Designing a minibinder against a nucleotidyltransferase domain

A tryptophan on a loop is the most distinctive residue of this site. Around it lie acidic side chains and a helix bearing tyrosines and an arginine. The target is a polymerase beta nucleotidyltransferase domain-containing protein from unclassified Desulfobacteraceae, and the binder is a helical protein of 93 residues.

Target sequence: MNISPEKMAAYRRTAHQKWLQTRVEQDKLRENALRVAQHASVLLKETYNAKRVILFGSLARNGIFDWRSDIDLAVEGLDEKKYYRVLADLSYLDISLDIDLVMMEDAPPALLKNILDEGQTL

Starting binder: MSEEEALKEFLKRLKVLKKLARELKQELKNGEIKIGEYIKRIEELLEEVDRLYGKYRRKVGDEEIADIMERAYGAVVKSFERYIKDAREMEKQ

Folding the sequences together gives this model.
Amino acid sequence: MNISPEKMAAYRRTAHQKWLQTRVEQDKLRENALRVAQHASVLLKETYNAKRVILFGSLARNGIFDWRSDIDLAVEGLDEKKYYRVLADLSYLDISLDIDLVMMEDAPPALLKNILDEGQTL
Amino acid sequence: MSEEEALKEFLKRLKVLKKLARELKQELKNGEIKIGEYIKRIEELLEEVDRLYGKYRRKVGDEEIADIMERAYGAVVKSFERYIKDAREMEKQ
């Protein structure tokens, strides 16, 4: 393997520039995802009479949020018969983002603890 | 397979296709594929979305489940068509 020092330095510069652009893109994605989460909360509360909506997961933890990430929402007081209709409605809020919706009444204890410990009520 | 299970499986498979399209968009942004190849790949995914909908829709007679399935399908079709439209505008420039 014969990579010159000049080629290696160029590789490092390119990698650094891509890293910076990735951070900018992640920040923009996070900002948009927060807006979508708020719209989802309004829809769940006003149209579907949910009692509480909690944002959790990477978006709530201020963790890495990139193009692979989903919005994690927990909902309390949603009629379970409406769950899939809600998922379909939520898919129209931003067609490039996925919302993973968990009914708090159905959450396993460990997940429920994480939702309550790290979540942000919307 | 119950109709509710058909809906769940349809939505699961549809989510996979959405993620593949998002990956292609990132590859285009990163310069890893050319814009013509991107458009072709998204069009192929759209065909797969159509096949998937056809396969699962015929398993469903319940009107509410059919409506949910159609709305989810429509959202993905609209998304992929926008991706193609945006890419074609970029190609003109």

All structures and outcomes here are computed, and no statement about binding has been tested by experiment. Each mutant is compared with the baseline, the best design so far. Mutations always refer to the binder.

Lys8Arg with Glu64Asp is expected to give a weaker binder than the start. The mutations, in helices 1 and 3 respectively, both preserve charge. Neither design settles into a reliable position on the target, so contacts cannot explain the difference.

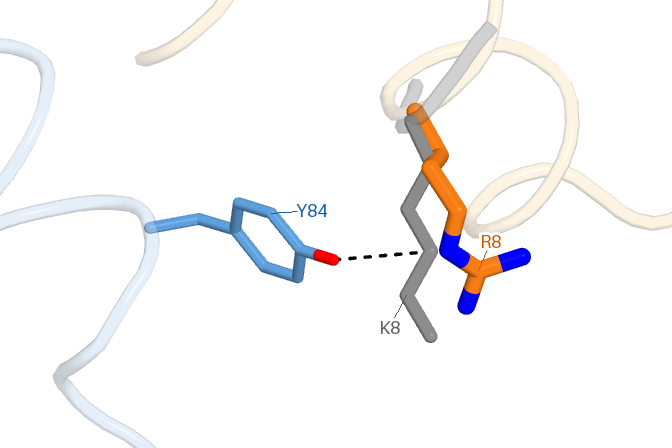
Lys8Arg near the target's Tyr84, with the old side chain in gray, the new one in orange and target residues in blue. Only one of the repeated predictions is pictured each time, with dashes for its possible hydrogen bonds; the text goes by what most predictions agree on, which may be fewer bonds.

Leu17Ile leaves predicted binding about the same. It moves the branch point of a hydrophobic side chain in helix 1, and the binder's placement remains uncertain.

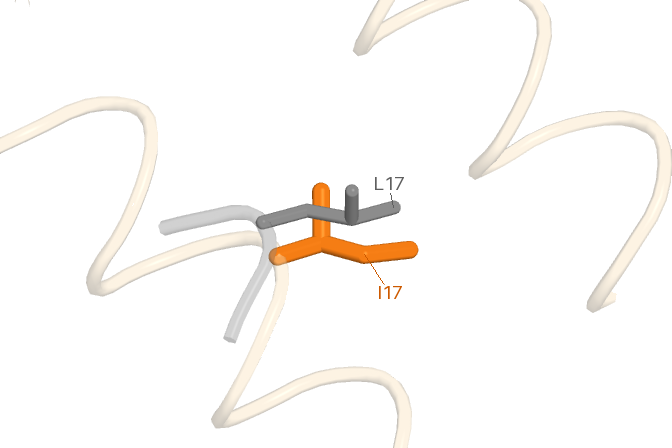
Leu17Ile, with no target residue close enough to draw.

Glu23Ser with Glu64Ser is predicted to destabilize the complex. Helices 1 and 3 each trade a negative charge for a small hydroxyl side chain, but there is no trustworthy pose from which to read a cause.

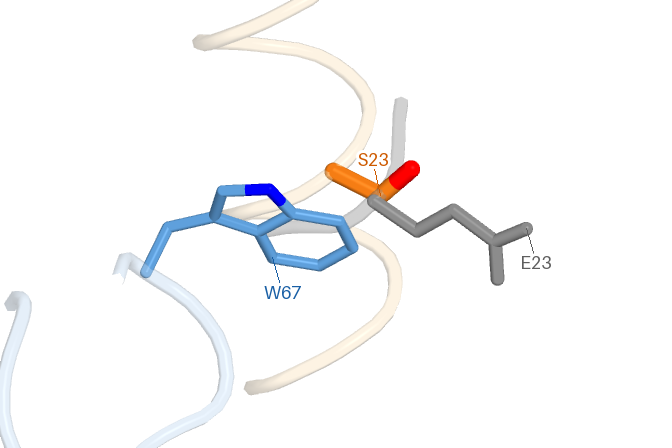
Glu23Ser near the target's Trp67.

For Lys19Trp with Arg71Met, the expectation is a weaker binder. Hydrophobic side chains replace positive ones in helices 1 and 3, without producing a well-defined interface.

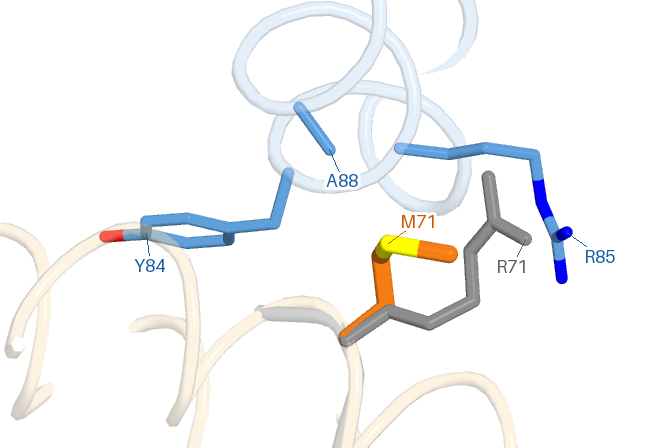
Arg71Met near the target's Tyr84, Arg85 and Ala88, with the old binder laid onto the new pose.

Lys18Ala is also predicted to destabilize the complex. It cuts a long, charged side chain in helix 1 back to a methyl group. The docking is still too uncertain to interpret, and the starting design remains the baseline.

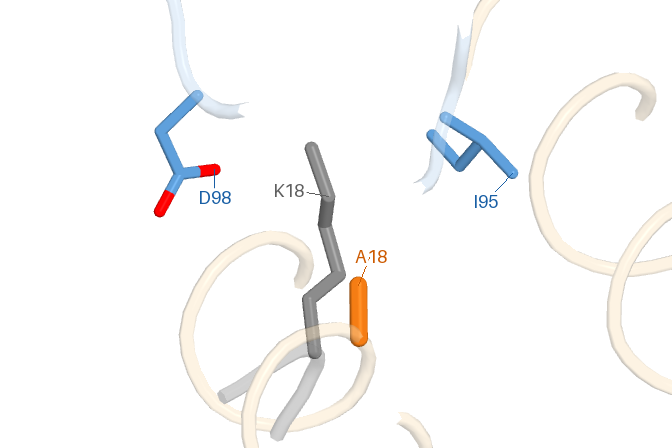
Lys18Ala near the target's Ile95 and Asp98.

The mutant combining Gln26Ala, Ala72Phe and Ser79Leu is expected to be a far stronger binder, and a credible pose now appears. In helix 1, Ala26 rests against the target's Trp67. In helix 3, Phe72 lies on the target's Leu87, Ala88 and Ser91, while Leu79 meets its Ile95 and Ser96. Larger hydrophobic side chains plausibly cover surface that alanine and serine could not, although no single mutation can be given the credit. All three enter the baseline.

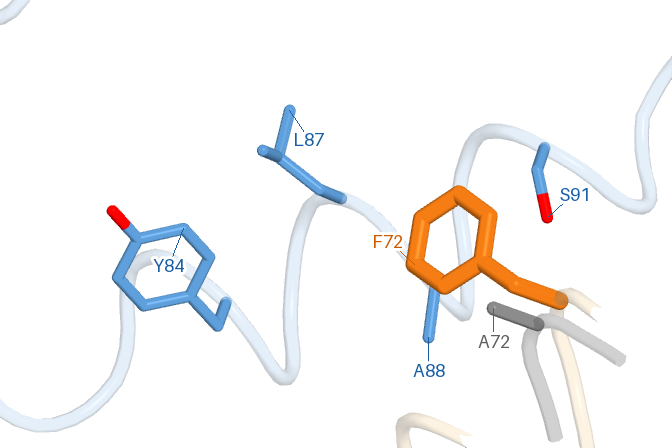
Ala72Phe with the target's Tyr84, Leu87, Ala88 and Ser91.

Together, Lys8Arg, Lys15Arg and Asn30Arg are predicted to destabilize the complex. Arg8 hydrogen bonds to the target's Tyr84, which the lysine only grazed, and Arg30 brushes its Trp67. Lys15 formed salt bridges with the target's Asp70 and Asp100, whereas Arg15 pairs with Asp98 and Asp100 and bonds to the Ile99 backbone. Elsewhere, the binder's Lys18 gains a hydrogen bond and its Ala75 loses one. These mixed changes offer no clear cause.

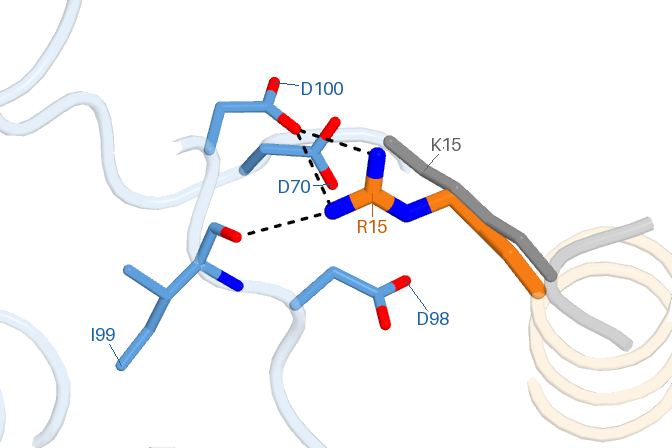
Lys15Arg with the target's Asp70, Asp98, Ile99 and Asp100.

Glu23Lys with Ala75Leu is expected to make a stronger binder. Residue 23 lies against the target's Trp67 before and after. Ala75 touched the target's Tyr92 and bonded to it through the backbone, whereas Leu75 spreads across Ser91, Tyr92 and Ile95. The binder's Lys18 and Val76 also come to rest on Ile95, and Lys18 bonds to the target's Leu97 backbone. Fuller hydrophobic coverage may help, as may positive charge near an acidic region. Both mutations are kept.

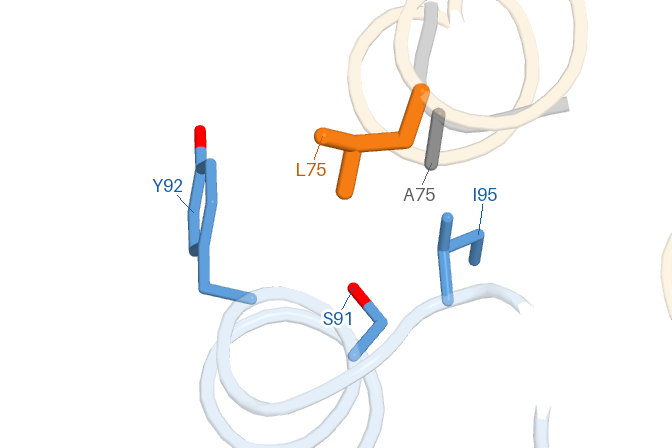
Ala75Leu with the target's Ser91, Tyr92 and Ile95.

Asn30Pro with Leu79Pro is predicted to destabilize the complex severely. Residue 30 had only a marginal contact to lose, while Pro79 keeps the target's Ile95 but gives up Ser96. The binder's Lys18 and Arg22 also lose hydrogen bonds to the target's backbone. Proline lacks the amide hydrogen that a helix needs, so distortion of the binder is a likely cause.

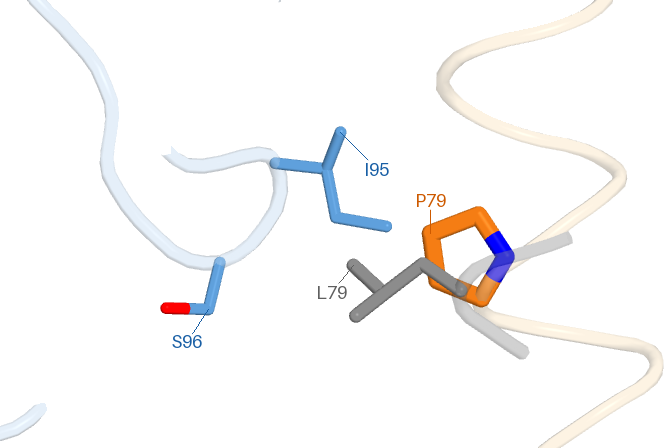
Leu79Pro with the target's Ile95 and Ser96.

Lys15Arg on its own makes no appreciable difference to predicted stability, and lysine stays. The arginine again exchanges the target's Asp70 for Asp98, retains Asp100 and bonds to the Ile99 backbone. This cluster of aspartates seems to accept either long cation.

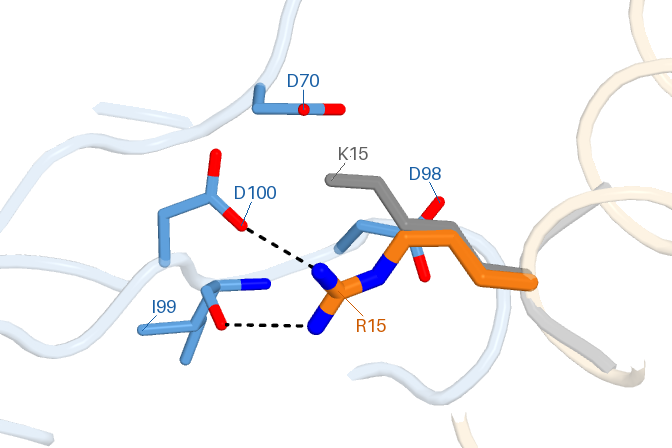
Lys15Arg beside the target's Asp70, Asp98, Ile99 and Asp100.

Lys19Arg with Glu64Gln is expected to yield a weaker binder. Arg19 preserves the hydrogen bond to the target's Arg68 backbone and leans on Trp67, but loses the salt bridge to Asp70. Neutral Gln64 gives up the salt bridge to the target's Arg85, and the binder's Asp67 loses that partner too. Poorer charge pairing in either helix could account for the result.

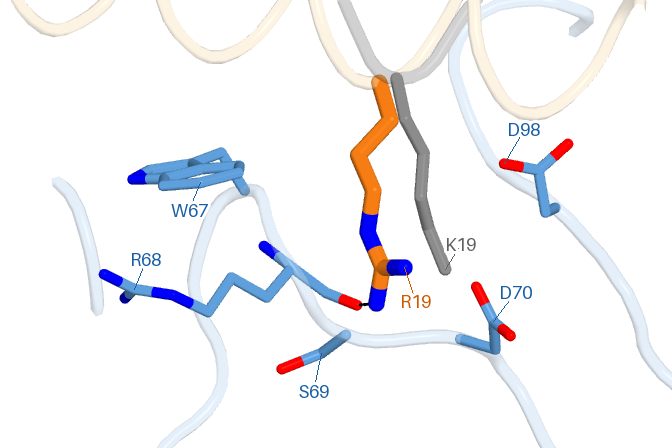
Lys19Arg with the target's Trp67, Arg68, Ser69, Asp70 and Asp98.

The pair Lys15Asn and Lys23Arg is expected to be a far weaker binder. Residue 23 stays positive and remains on the target's Trp67. Asn15, short and neutral, still touches the target's Asp98 but cannot form the salt bridges to Asp70 and Asp100. Since arginine is tolerated at 15, lost charge is the likelier explanation, though the mutations are not separated.

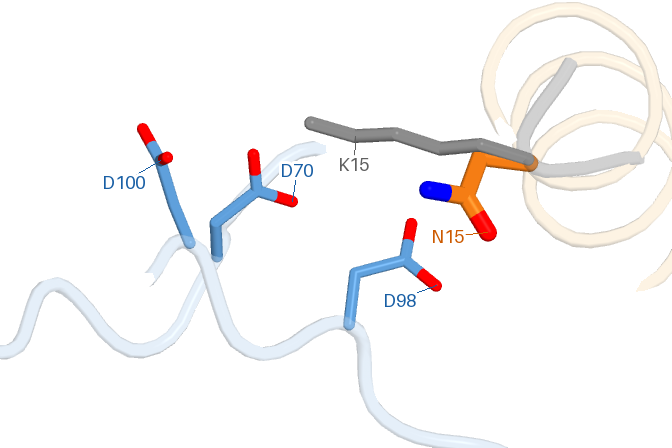
Lys15Asn with the target's Asp70, Asp98 and Asp100.

Combining Glu4Val, Glu64Asn and Phe72Tyr is predicted to destabilize the complex. Val4 lies on the target's Tyr84 as the glutamate did. Tyr72 keeps the phenylalanine's contacts, reaches the target's Ile95 and bonds to its Leu87 backbone, while Asn64 replaces the Arg85 salt bridge with a glancing contact. The cost may come from that missing charge or from placing a hydroxyl in a largely nonpolar patch.

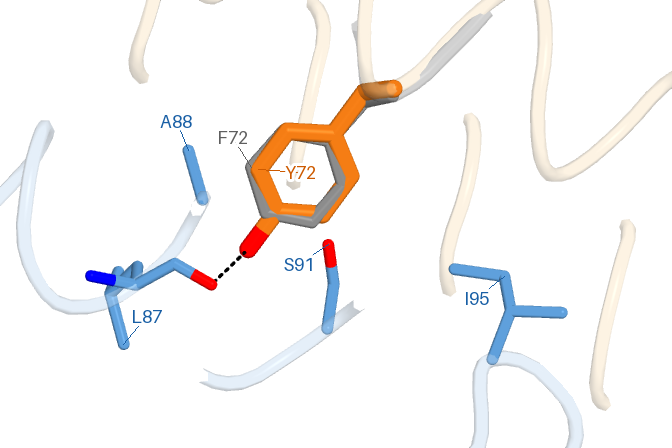
Phe72Tyr with the target's Leu87, Ala88, Ser91 and Ile95.

Arg71Glu is predicted to stabilize the complex. In helix 3, Arg71 paired with the target's Asp89 but sat close to its like-charged Arg85. Glutamate reverses this, pairing with Arg85 and sitting near Asp89. It also keeps the packing on the target's Tyr92 and adds a hydrogen bond to it, while the binder's Asp67 loses its bridge to Arg85. Satisfying Arg85 and Tyr92 from this position appears to outweigh the new repulsion. Glu71 joins the baseline.

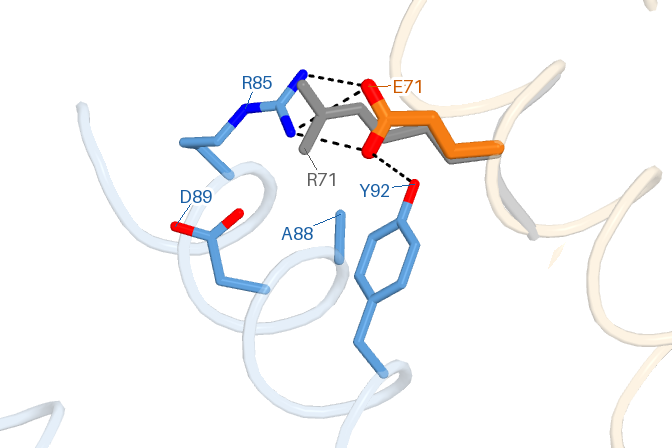
Arg71Glu with the target's Arg85, Ala88, Asp89 and Tyr92.

With Lys8Arg alone, predicted binding is essentially unchanged. Lysine lies against the target's Tyr84 and arginine only skims it, suggesting that the precise fit here matters little. The baseline keeps lysine.

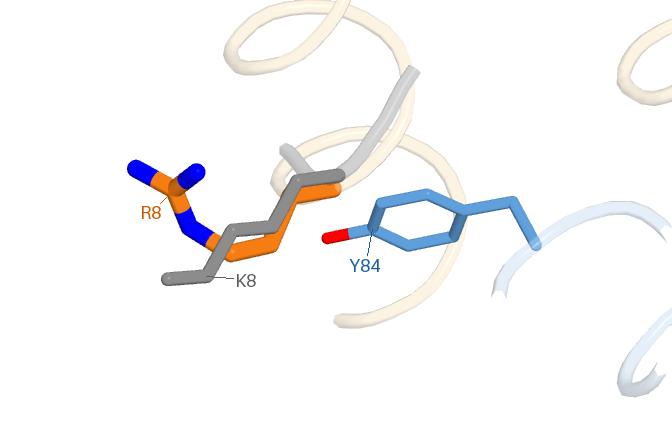
Lys8Arg beside the target's Tyr84.

Arg22Leu is expected to bind about as well as the baseline. Arg22, in helix 1, bridges to the target's Asp70 and Asp98 and bonds to the backbone of Trp67 and Ser96, whereas leucine simply rests on Trp67. The binder's Lys15 and Lys18 also lose polar contacts. Its Lys19, however, picks up Asp98 and the Trp67 backbone, which may compensate. A well-connected residue can thus be replaceable, although Arg22 is retained.

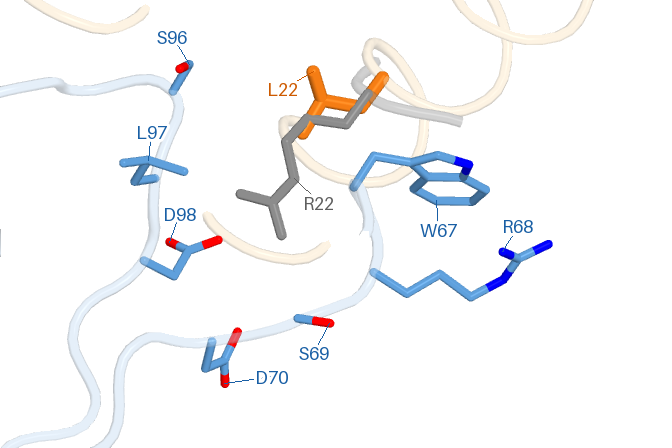
Arg22Leu with the target's Trp67, Arg68, Ser69, Asp70, Ser96, Leu97 and Asp98.

From Glu4Asp, Phe72Tyr and Leu79Ile together, a much weaker binder is expected. The shorter Asp4 no longer holds the target's Tyr84, and Ile79 keeps its Ile95 but loses Ser96. Tyr72 now hydrogen bonds to the target's Ser91, while the binder's Ile68 leaves the target's Ala88. The packing seems to loosen in several places, and the new hydrogen bond does not make up for it.

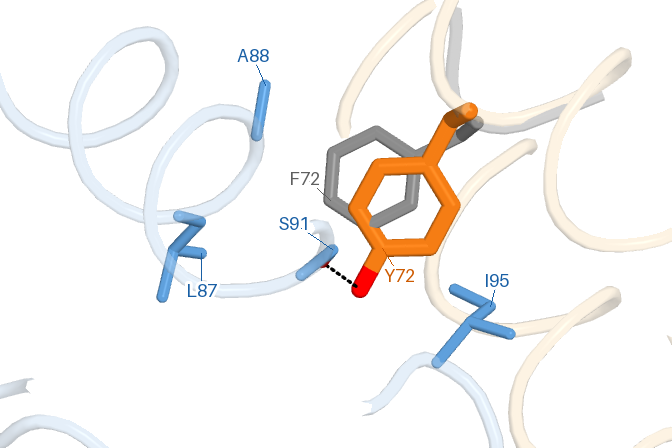
Phe72Tyr beside the target's Leu87, Ala88, Ser91 and Ile95.

The combination of Glu64Trp, Glu71Leu and Leu75Val is predicted to destabilize the complex greatly. Trp64 lies against the target's Arg85 and Leu71 against its Ala88 and Tyr92, but neither can form the glutamates' salt bridges to Arg85. The smaller Val75 keeps the leucine's partners, while the binder's Lys18 loses its hold on the target's Ile95 and Leu97. Removing the acids around Arg85 is a plausible cause, perhaps compounded by a poorer fit at 75.

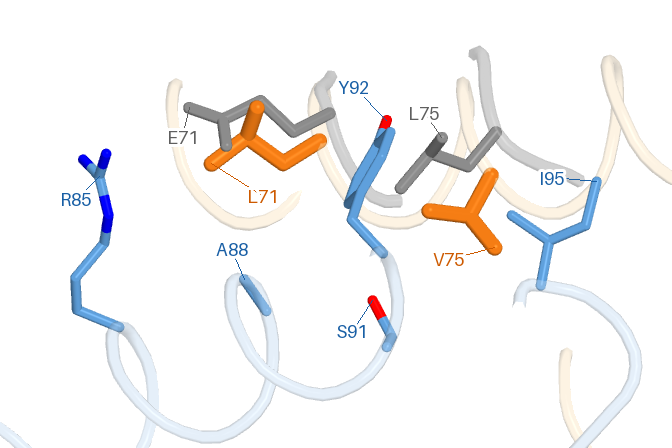
Glu71Leu and Leu75Val with the target's Arg85, Ala88, Ser91, Tyr92 and Ile95.

The best design overall carries Glu23Lys, Gln26Ala, Arg71Glu, Ala72Phe, Ala75Leu and Ser79Leu. It has a confidently modelled interface and is expected to be a far stronger binder than the start.

Final binder: MSEEEALKEFLKRLKVLKKLARKLKAELKNGEIKIGEYIKRIEELLEEVDRLYGKYRRKVGDEEIADIMEEFYGLVVKLFERYIKDAREMEKQ

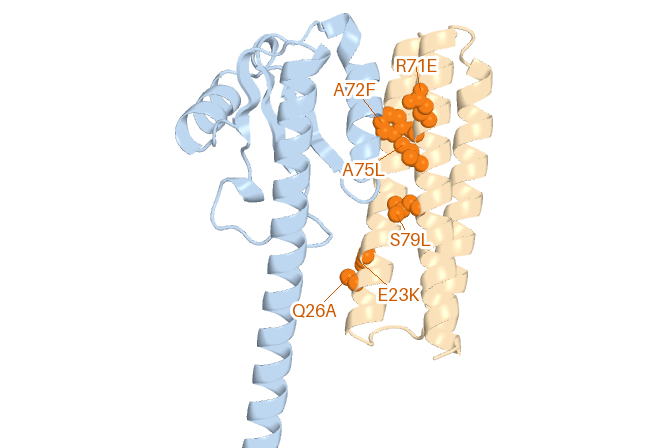
The whole final complex, with the target in pale blue, the binder in pale orange and side chains that differ from the start as orange spheres.

The predictions favor a hydrophobic stripe on binder helix 3, with Phe72, Leu75 and Leu79 covering the target from Leu87 to Ser96, supported by Ile68 and Val76. Beside it, they favor glutamates at binder positions 64 and 71, facing the target's Arg85. The evidence is clearest at 71, where a mutation alone improves predicted binding.

On helix 1, they favor long positive side chains at 15, 18 and 19, facing the target's Asp70, Asp98 and Asp100 and the nearby loop backbone. Lysine or arginine serves at 15, and 22 accepts arginine or leucine. The binder's Lys23 and small Ala26 rest on the target's Trp67, while residues 4, 7, 8 and 11 lie against its Tyr84.

The changes to avoid, judging from mutants with several mutations each, are removing the charge at 15, 64 or 71, introducing helix-breaking prolines, placing tyrosine at 72, and swapping the leucines at 75 and 79 for beta-branched residues.